# Designing a minibinder for the strand surface of LexA

This site on the repressor LexA from a Chlamydiia bacterium poses a problem of mixed chemistry. Aromatic and aliphatic side chains lie along β-strands among charged residues, most of them acidic. Covering nonpolar surface generally favors association, but covering a polar group costs it its water unless a new partner is supplied.

Target sequence: MHGLTQKQRTLLDFIKQCDAMPSYRTIQRKFAYASVSTVAGHIAALKKKGYLPLPKTEDGACSVPIIGVFAEGKPLELNVRSTSVVWTAKRRETLYALHVQSAQEHILEGDILVIATSTEPCDQMLCLVEIDGNAHLRRTALEGPYIRLVALSGEEQIVAKDDIIIRAHILEIIRRL

Starting minibinder, 63 residues: SDDEFIARFIPQHPSLMPGVEDPAEELRRLLARIRARFGPVSPEQIPPRSLARLFEAAAAARR

Every structure and every effect on binding described here is computed, not measured. Each mutant is made from, and compared with, the working design, meaning the best one so far. Substitutions are always in the binder.

## Helix 3 and the target's aspartates

What does R49K, in helix 3, do?

Prediction: It is predicted to strengthen binding. The starting design has no reliably modelled position on the target, so there are no earlier contacts to compare. The mutant docks with K49 in a salt bridge to target D132. Both side chains are positive, so lysine's smaller charged tip may simply fit better here. R49K enters the working design.

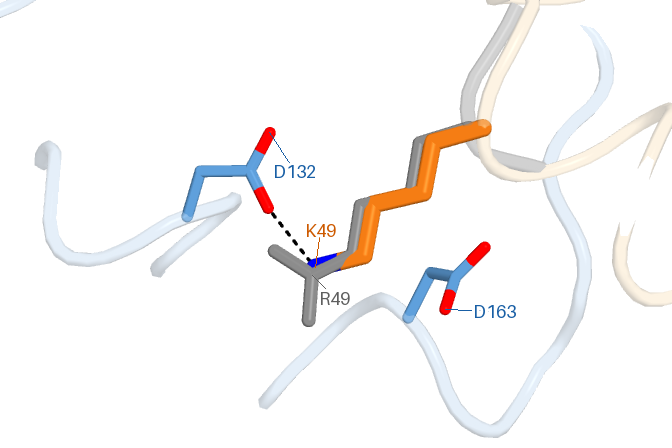
R49K with target D132 and D163, showing the old side chain in gray, the new one in orange and target residues in blue. Only one of the repeated predictions is pictured each time, with dashes for its possible hydrogen bonds; the description keeps to bonds found in a majority of the models.

## Helix 2, the following loop and the target's strands

How does L30Y, in helix 2, fare?

Prediction: The result is a large predicted loss. L30 only grazes target Y146, and with tyrosine in its place the binder has no dependable docking position. Aromatic rings can stack, but this one may be too bulky for the space. Leucine stays.

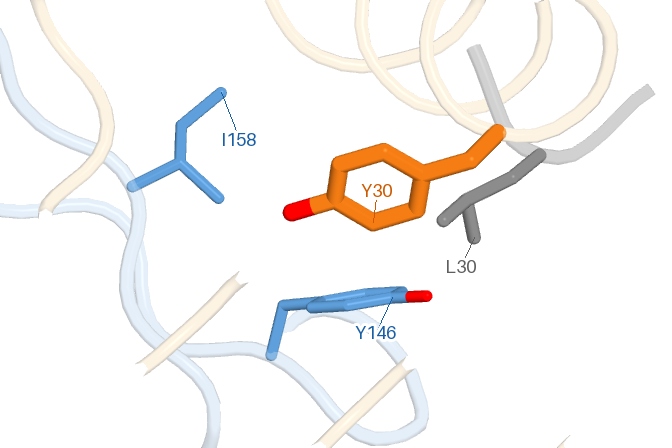
L30Y with target Y146 and I158.

What follows from Q45H, in the loop after helix 2?

Prediction: It is predicted to weaken binding greatly. Q45 hydrogen-bonds to the backbone of target E156, while its own backbone pairs with that of target I158. The mutant cannot be placed with confidence. Histidine has the same backbone, so the likelier cause is a ring that cannot reproduce the reach of glutamine's flexible amide. Q45 is retained.

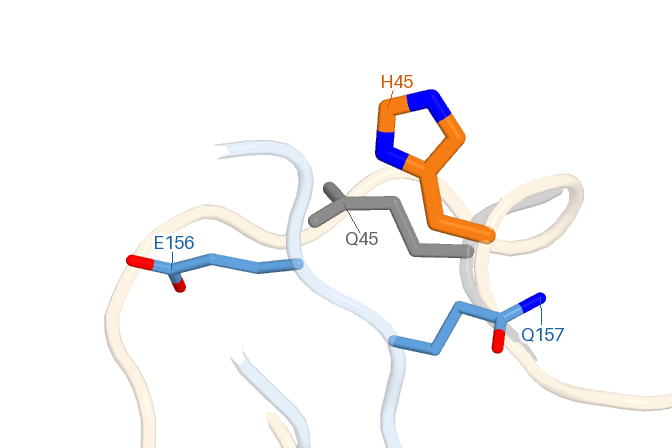
Q45H, overlaid on the earlier design's pose, with target E156 and Q157.

What happens when R37E reverses a charge on helix 2?

Prediction: The reversal is computed to be strongly unfavorable. R37 rests against target Y146, whereas the mutant has no well-defined bound arrangement. Glutamate offers less side chain to lay against the ring, and nearby target E143 may repel it. Arginine stays.

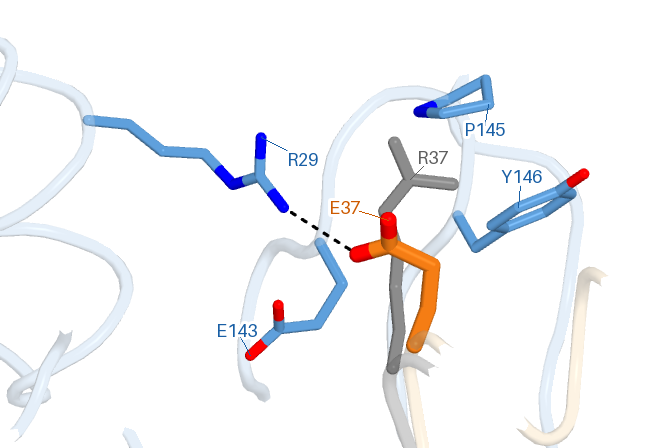
R37E with target R29, E143, P145 and Y146.

And R33E, the same reversal one helical turn earlier?

Prediction: This substitution is predicted to improve binding. R33 makes only glancing contact with target Y146, while E33 hydrogen-bonds to it. A carboxylate is a good acceptor for a tyrosine hydroxyl, which may explain the gain. Elsewhere, binder S50 loses its packing against target A160 and its backbone hydrogen bond to target D163. R33E is carried forward.

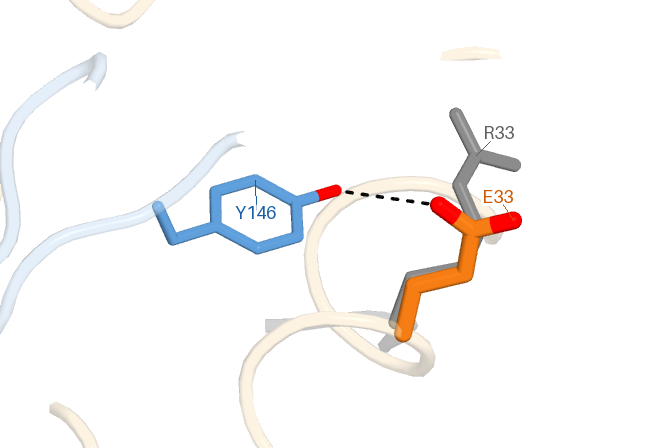
R33E with target Y146.

What does another glutamate, L30E, do next to it?

Prediction: It is predicted to impair binding. In the current working design, L30 lies against target Y146. E30 keeps that packing and adds a hydrogen bond, so the contacts alone do not explain the loss. Partly burying a charge close to binder E33 may cost more than the bond returns. The mutant is set aside.

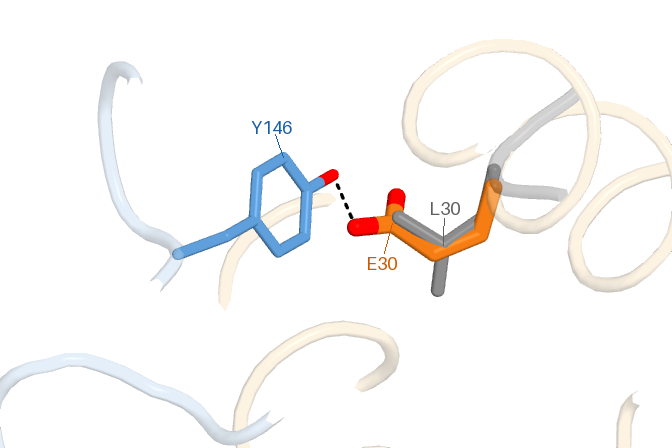
L30E with target Y146.

What if E33V makes position 33 nonpolar?

Prediction: A predicted loss follows. Valine cannot make glutamate's hydrogen bond and scarcely reaches target Y146. Packing also disappears between binder L30 and target Y146, and between binder I34 and target I158. In helix 3, S50 gains a backbone hydrogen bond to target D163 and R53 settles against target D162, apparently too little to compensate. E33 stays.

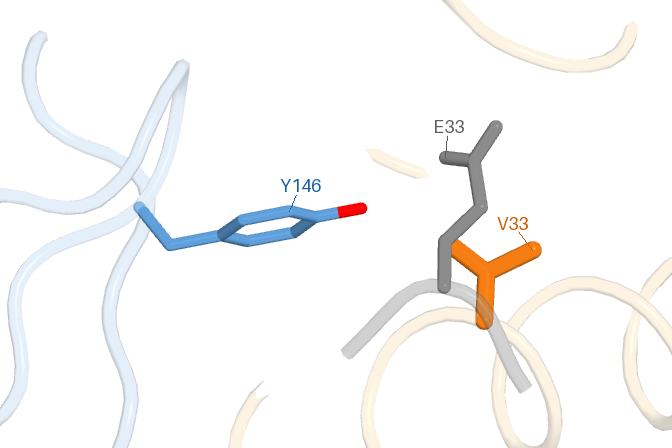
E33V with target Y146.

## Helices 2 and 3 together

How does L30E+P48D+E56R, spanning both helices, fare?

Prediction: The combination is predicted to boost binding. Position 30 trades packing against target Y146 for a hydrogen bond to it, and binder E33 loses its own bond to that tyrosine. Positions 48 and 56 have no lasting target contact before or after. Their helix nevertheless gains packing, with S50 against target A160, R53 against target D162 and L54 against target P145.

L30E alone was computed to be unfavorable, so its companions seem to matter, perhaps by stabilizing or shifting helix 3. No single substitution can take the credit, and all three join the working design.

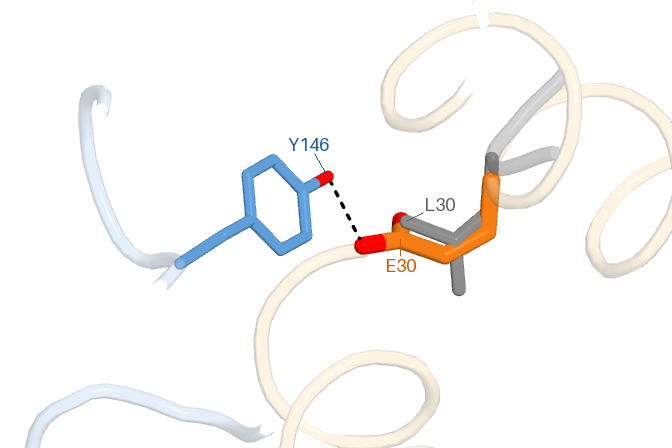
L30E, from the combined mutant, with target Y146.

What does A57Y do farther along helix 3?

Prediction: It is predicted to diminish binding sharply. A57 has no consistent contact with the target, while Y57 hydrogen-bonds to target D162. The added bond does not account for the outcome, though the large ring might disturb how the helix sits. Alanine is kept.

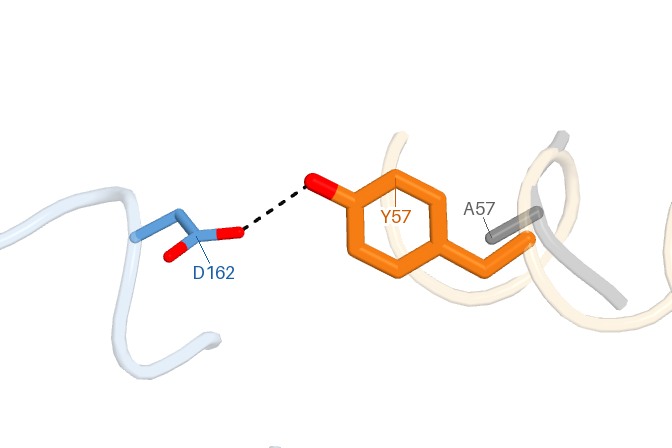
A57Y with target D162.

## The connecting loop and its flanking helices

What comes of I46L, which exchanges isomers in the loop?

Prediction: It brings a large predicted loss. I46 only brushes target I158, yet the leucine mutant has no trustworthy placement. So light a contact explains little. Isoleucine's branching near the backbone may help shape the loop or the binder's own core. I46 remains.

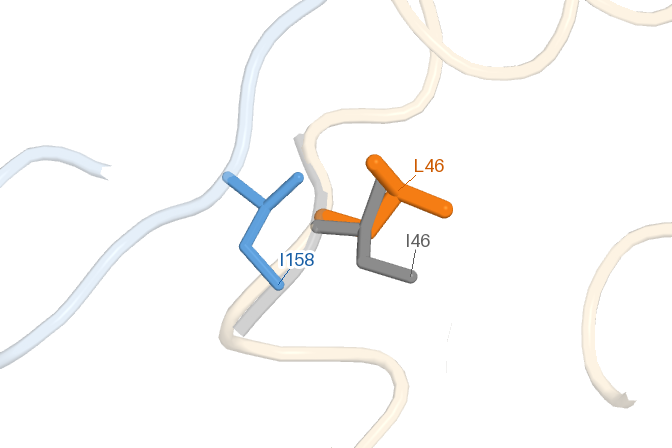
I46L with target I158.

How does the neighboring position respond to Q45Y?

Prediction: Tyrosine is computed to be highly unfavorable. The hydrogen bonds from Q45 to the backbone of target E156 and I158 give way to an uncertain docking arrangement. As with histidine, a rigid ring seems a poor replacement for a slender amide beside this strand. The working design is unchanged.

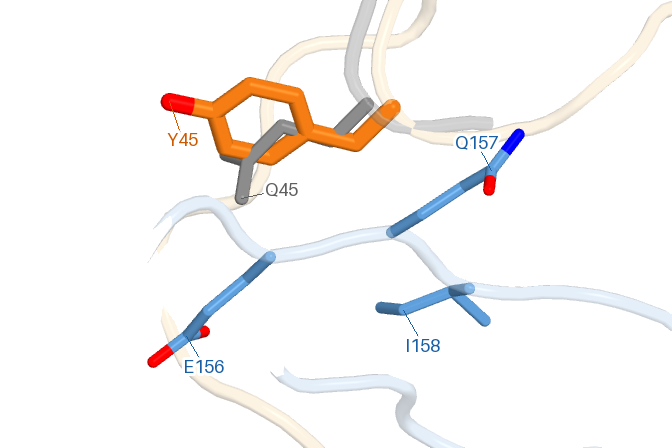
Q45Y with target E156, Q157 and I158.

What about three leucines, E30L+I34L+I46L?

Prediction: Together they are predicted to weaken binding severely. In the working design, E30 hydrogen-bonds to target Y146, I34 nestles against target Y146 and I158, and I46 lightly touches that same I158. No convincing complex emerges for the mutant. I46L gave a large predicted loss alone and could be enough here, leaving the other substitutions' effects unresolved. None is kept.

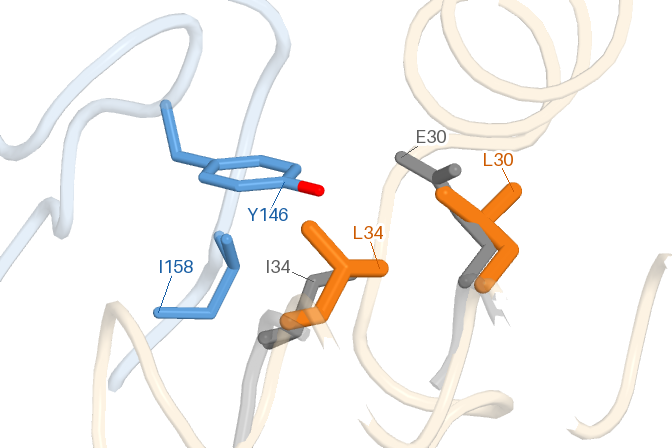
I34L and E30L, overlaid on the earlier design's pose, with target Y146 and I158.

What is the effect of F38L+Q45R+I46M, in helix 2 and the loop?

Prediction: The predicted loss is large. F38 packs broadly against target E143, Y146, R148 and I158, while Q45 holds the target's backbone and I46 skims target I158. After substitution, the binder's position is uncertain. Leucine may not cover the surface that the aromatic ring does, but the loop substitutions could equally be responsible. All three are dropped.

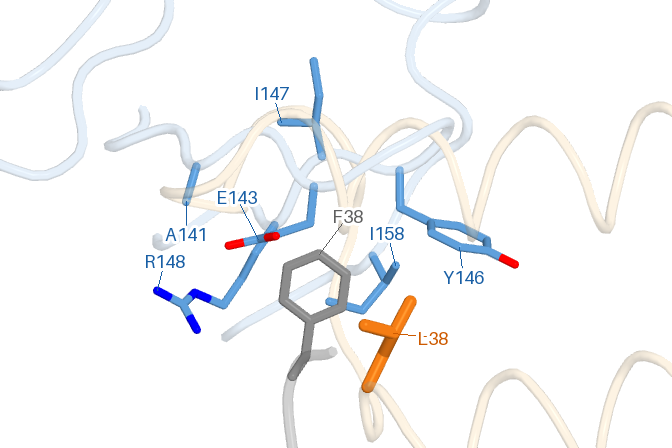
F38L, overlaid on the earlier design's pose, with target A141, E143, Y146, I147, R148 and I158.

What does R37N+K49H+S50V do on either side of the loop?

Prediction: It is predicted to impair binding greatly. Beforehand, R37 leans on target E143 and Y146, and K49 pairs with target D132. S50 fits against target V159 and A160, hydrogen-bonding to the A160 backbone and to target D163. The mutant has no reliable bound model. Asparagine is shorter than arginine, histidine is mostly uncharged and valine lacks a hydroxyl, so any of them could contribute. The working design stands.

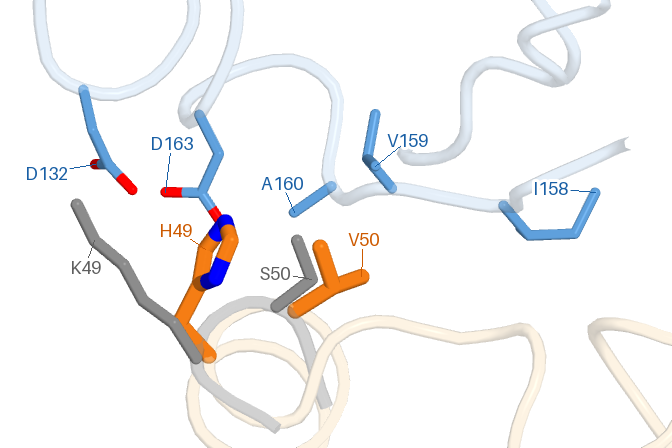
S50V and K49H, overlaid on the earlier design's pose, with target D132, I158, V159, A160 and D163.

How does E30K+I46Y+L54W turn out?

Prediction: This set is computed to be very unfavorable. It replaces E30, which hydrogen-bonds to target Y146, the loop's I46, and L54, which sits against target P145, Y146 and A160. Where the mutant would dock is unclear. The larger aromatics may cause crowding, and lysine cannot accept a hydrogen bond as glutamate does, but these effects cannot be separated. The set is discarded.

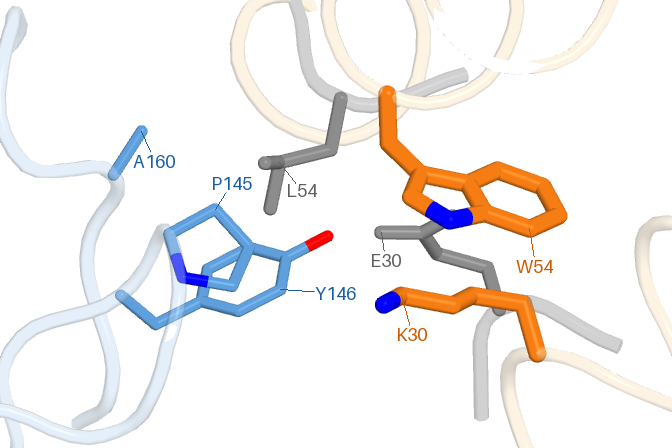
L54W and E30K with target P145, Y146 and A160.

## The interface's periphery and beyond

What does P11A do in helix 1?

Prediction: It gives a predicted gain. Neither residue keeps up a contact with the target, so the contacts offer no explanation. Proline interrupts helical hydrogen bonding and alanine favors helices, which suggests a benefit to the binder's own fold. P11A is carried forward.

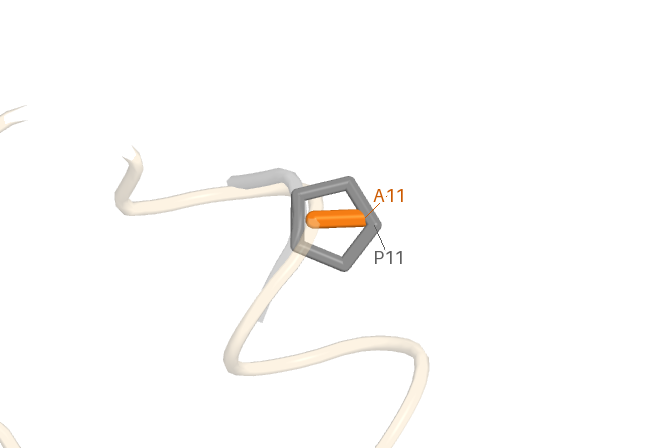
P11A, with no target residue near enough to draw.

How does A57Y behave with A11 in place?

Prediction: It is predicted to diminish binding, though by less than in the earlier background. Once again, tyrosine hydrogen-bonds to target D162 where alanine has no persistent contact. Some cost of the larger side chain presumably outweighs that bond in both designs. A57 stays.

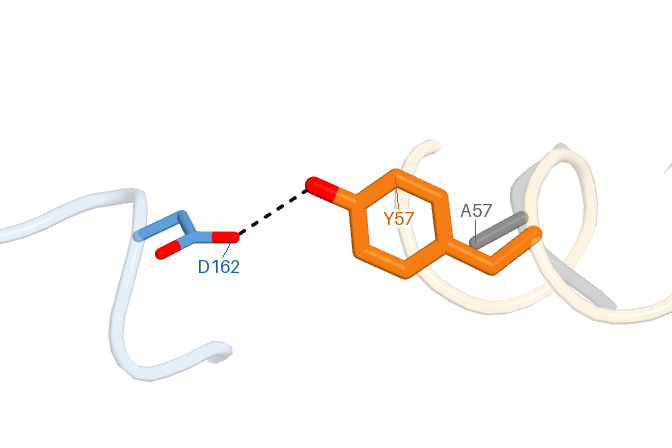
A57Y with target D162.

What does P18R do in the loop after helix 1?

Prediction: Predicted binding is essentially unchanged. Neither proline nor arginine engages the target steadily, which is consistent with a position that tolerates this exchange. The working design keeps P18.

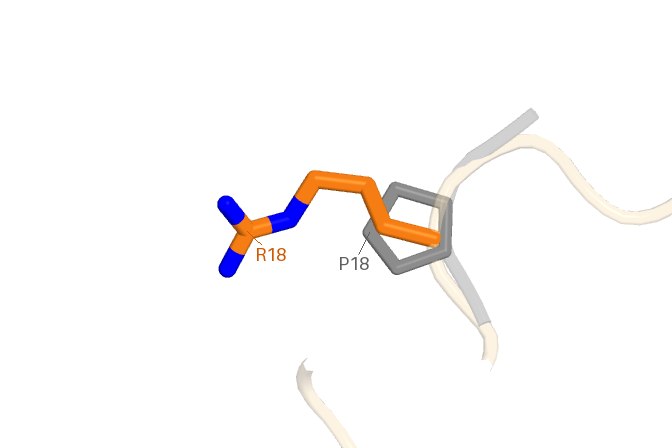
P18R, with no target residue near enough to draw.

## The whole interface

The best design overall is P11A+L30E+R33E+P48D+R49K+E56R. It shows a large predicted gain over the start, and its interface is modelled with confidence.

Final sequence: SDDEFIARFIAQHPSLMPGVEDPAEELRRELAEIRARFGPVSPEQIPDKSLARLFRAAAAARR

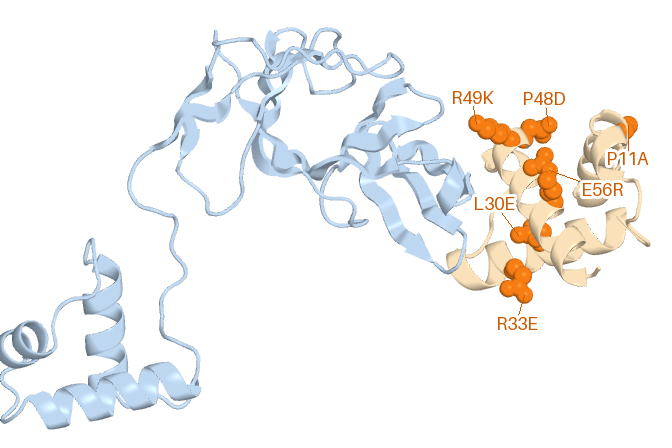
The final complex, with the target in pale blue, the binder in pale orange and side chains that differ from the start as orange spheres.

The predictions favor a binder that covers target Y146 and I158 with closely fitting nonpolar side chains. Binder I34 and the aromatic F38 touch both, V41 meets target I158, P47 meets target V159, and L54 spans target Y146 and A160. Around that tyrosine, the predictions favor a long, positive arginine at binder position 37 and a glutamate within hydrogen-bonding reach. E33 supplies the bond at first and E30 does so in the final design, although L30E is favored only alongside P48D+E56R.

Polar contacts complete the modelled interface. The binder's loop uses glutamine at 45 against the target's strand backbone, with isoleucine beside it at 46. On helix 3, positive K49 and R53 form salt bridges with target D132 and D163 respectively, and the small, polar S50 hydrogen-bonds to target A160 and D163. Away from the target, alanine is favored over proline at 11.

The predictions argue against rings at binder position 45, tyrosine at 30 or 57, valine at 33, glutamate at 37 and even leucine at 46. They also caution against judging a substitution by its contacts alone, since a new hydrogen bond can accompany a predicted loss and a residue that hardly meets the target can be difficult to replace.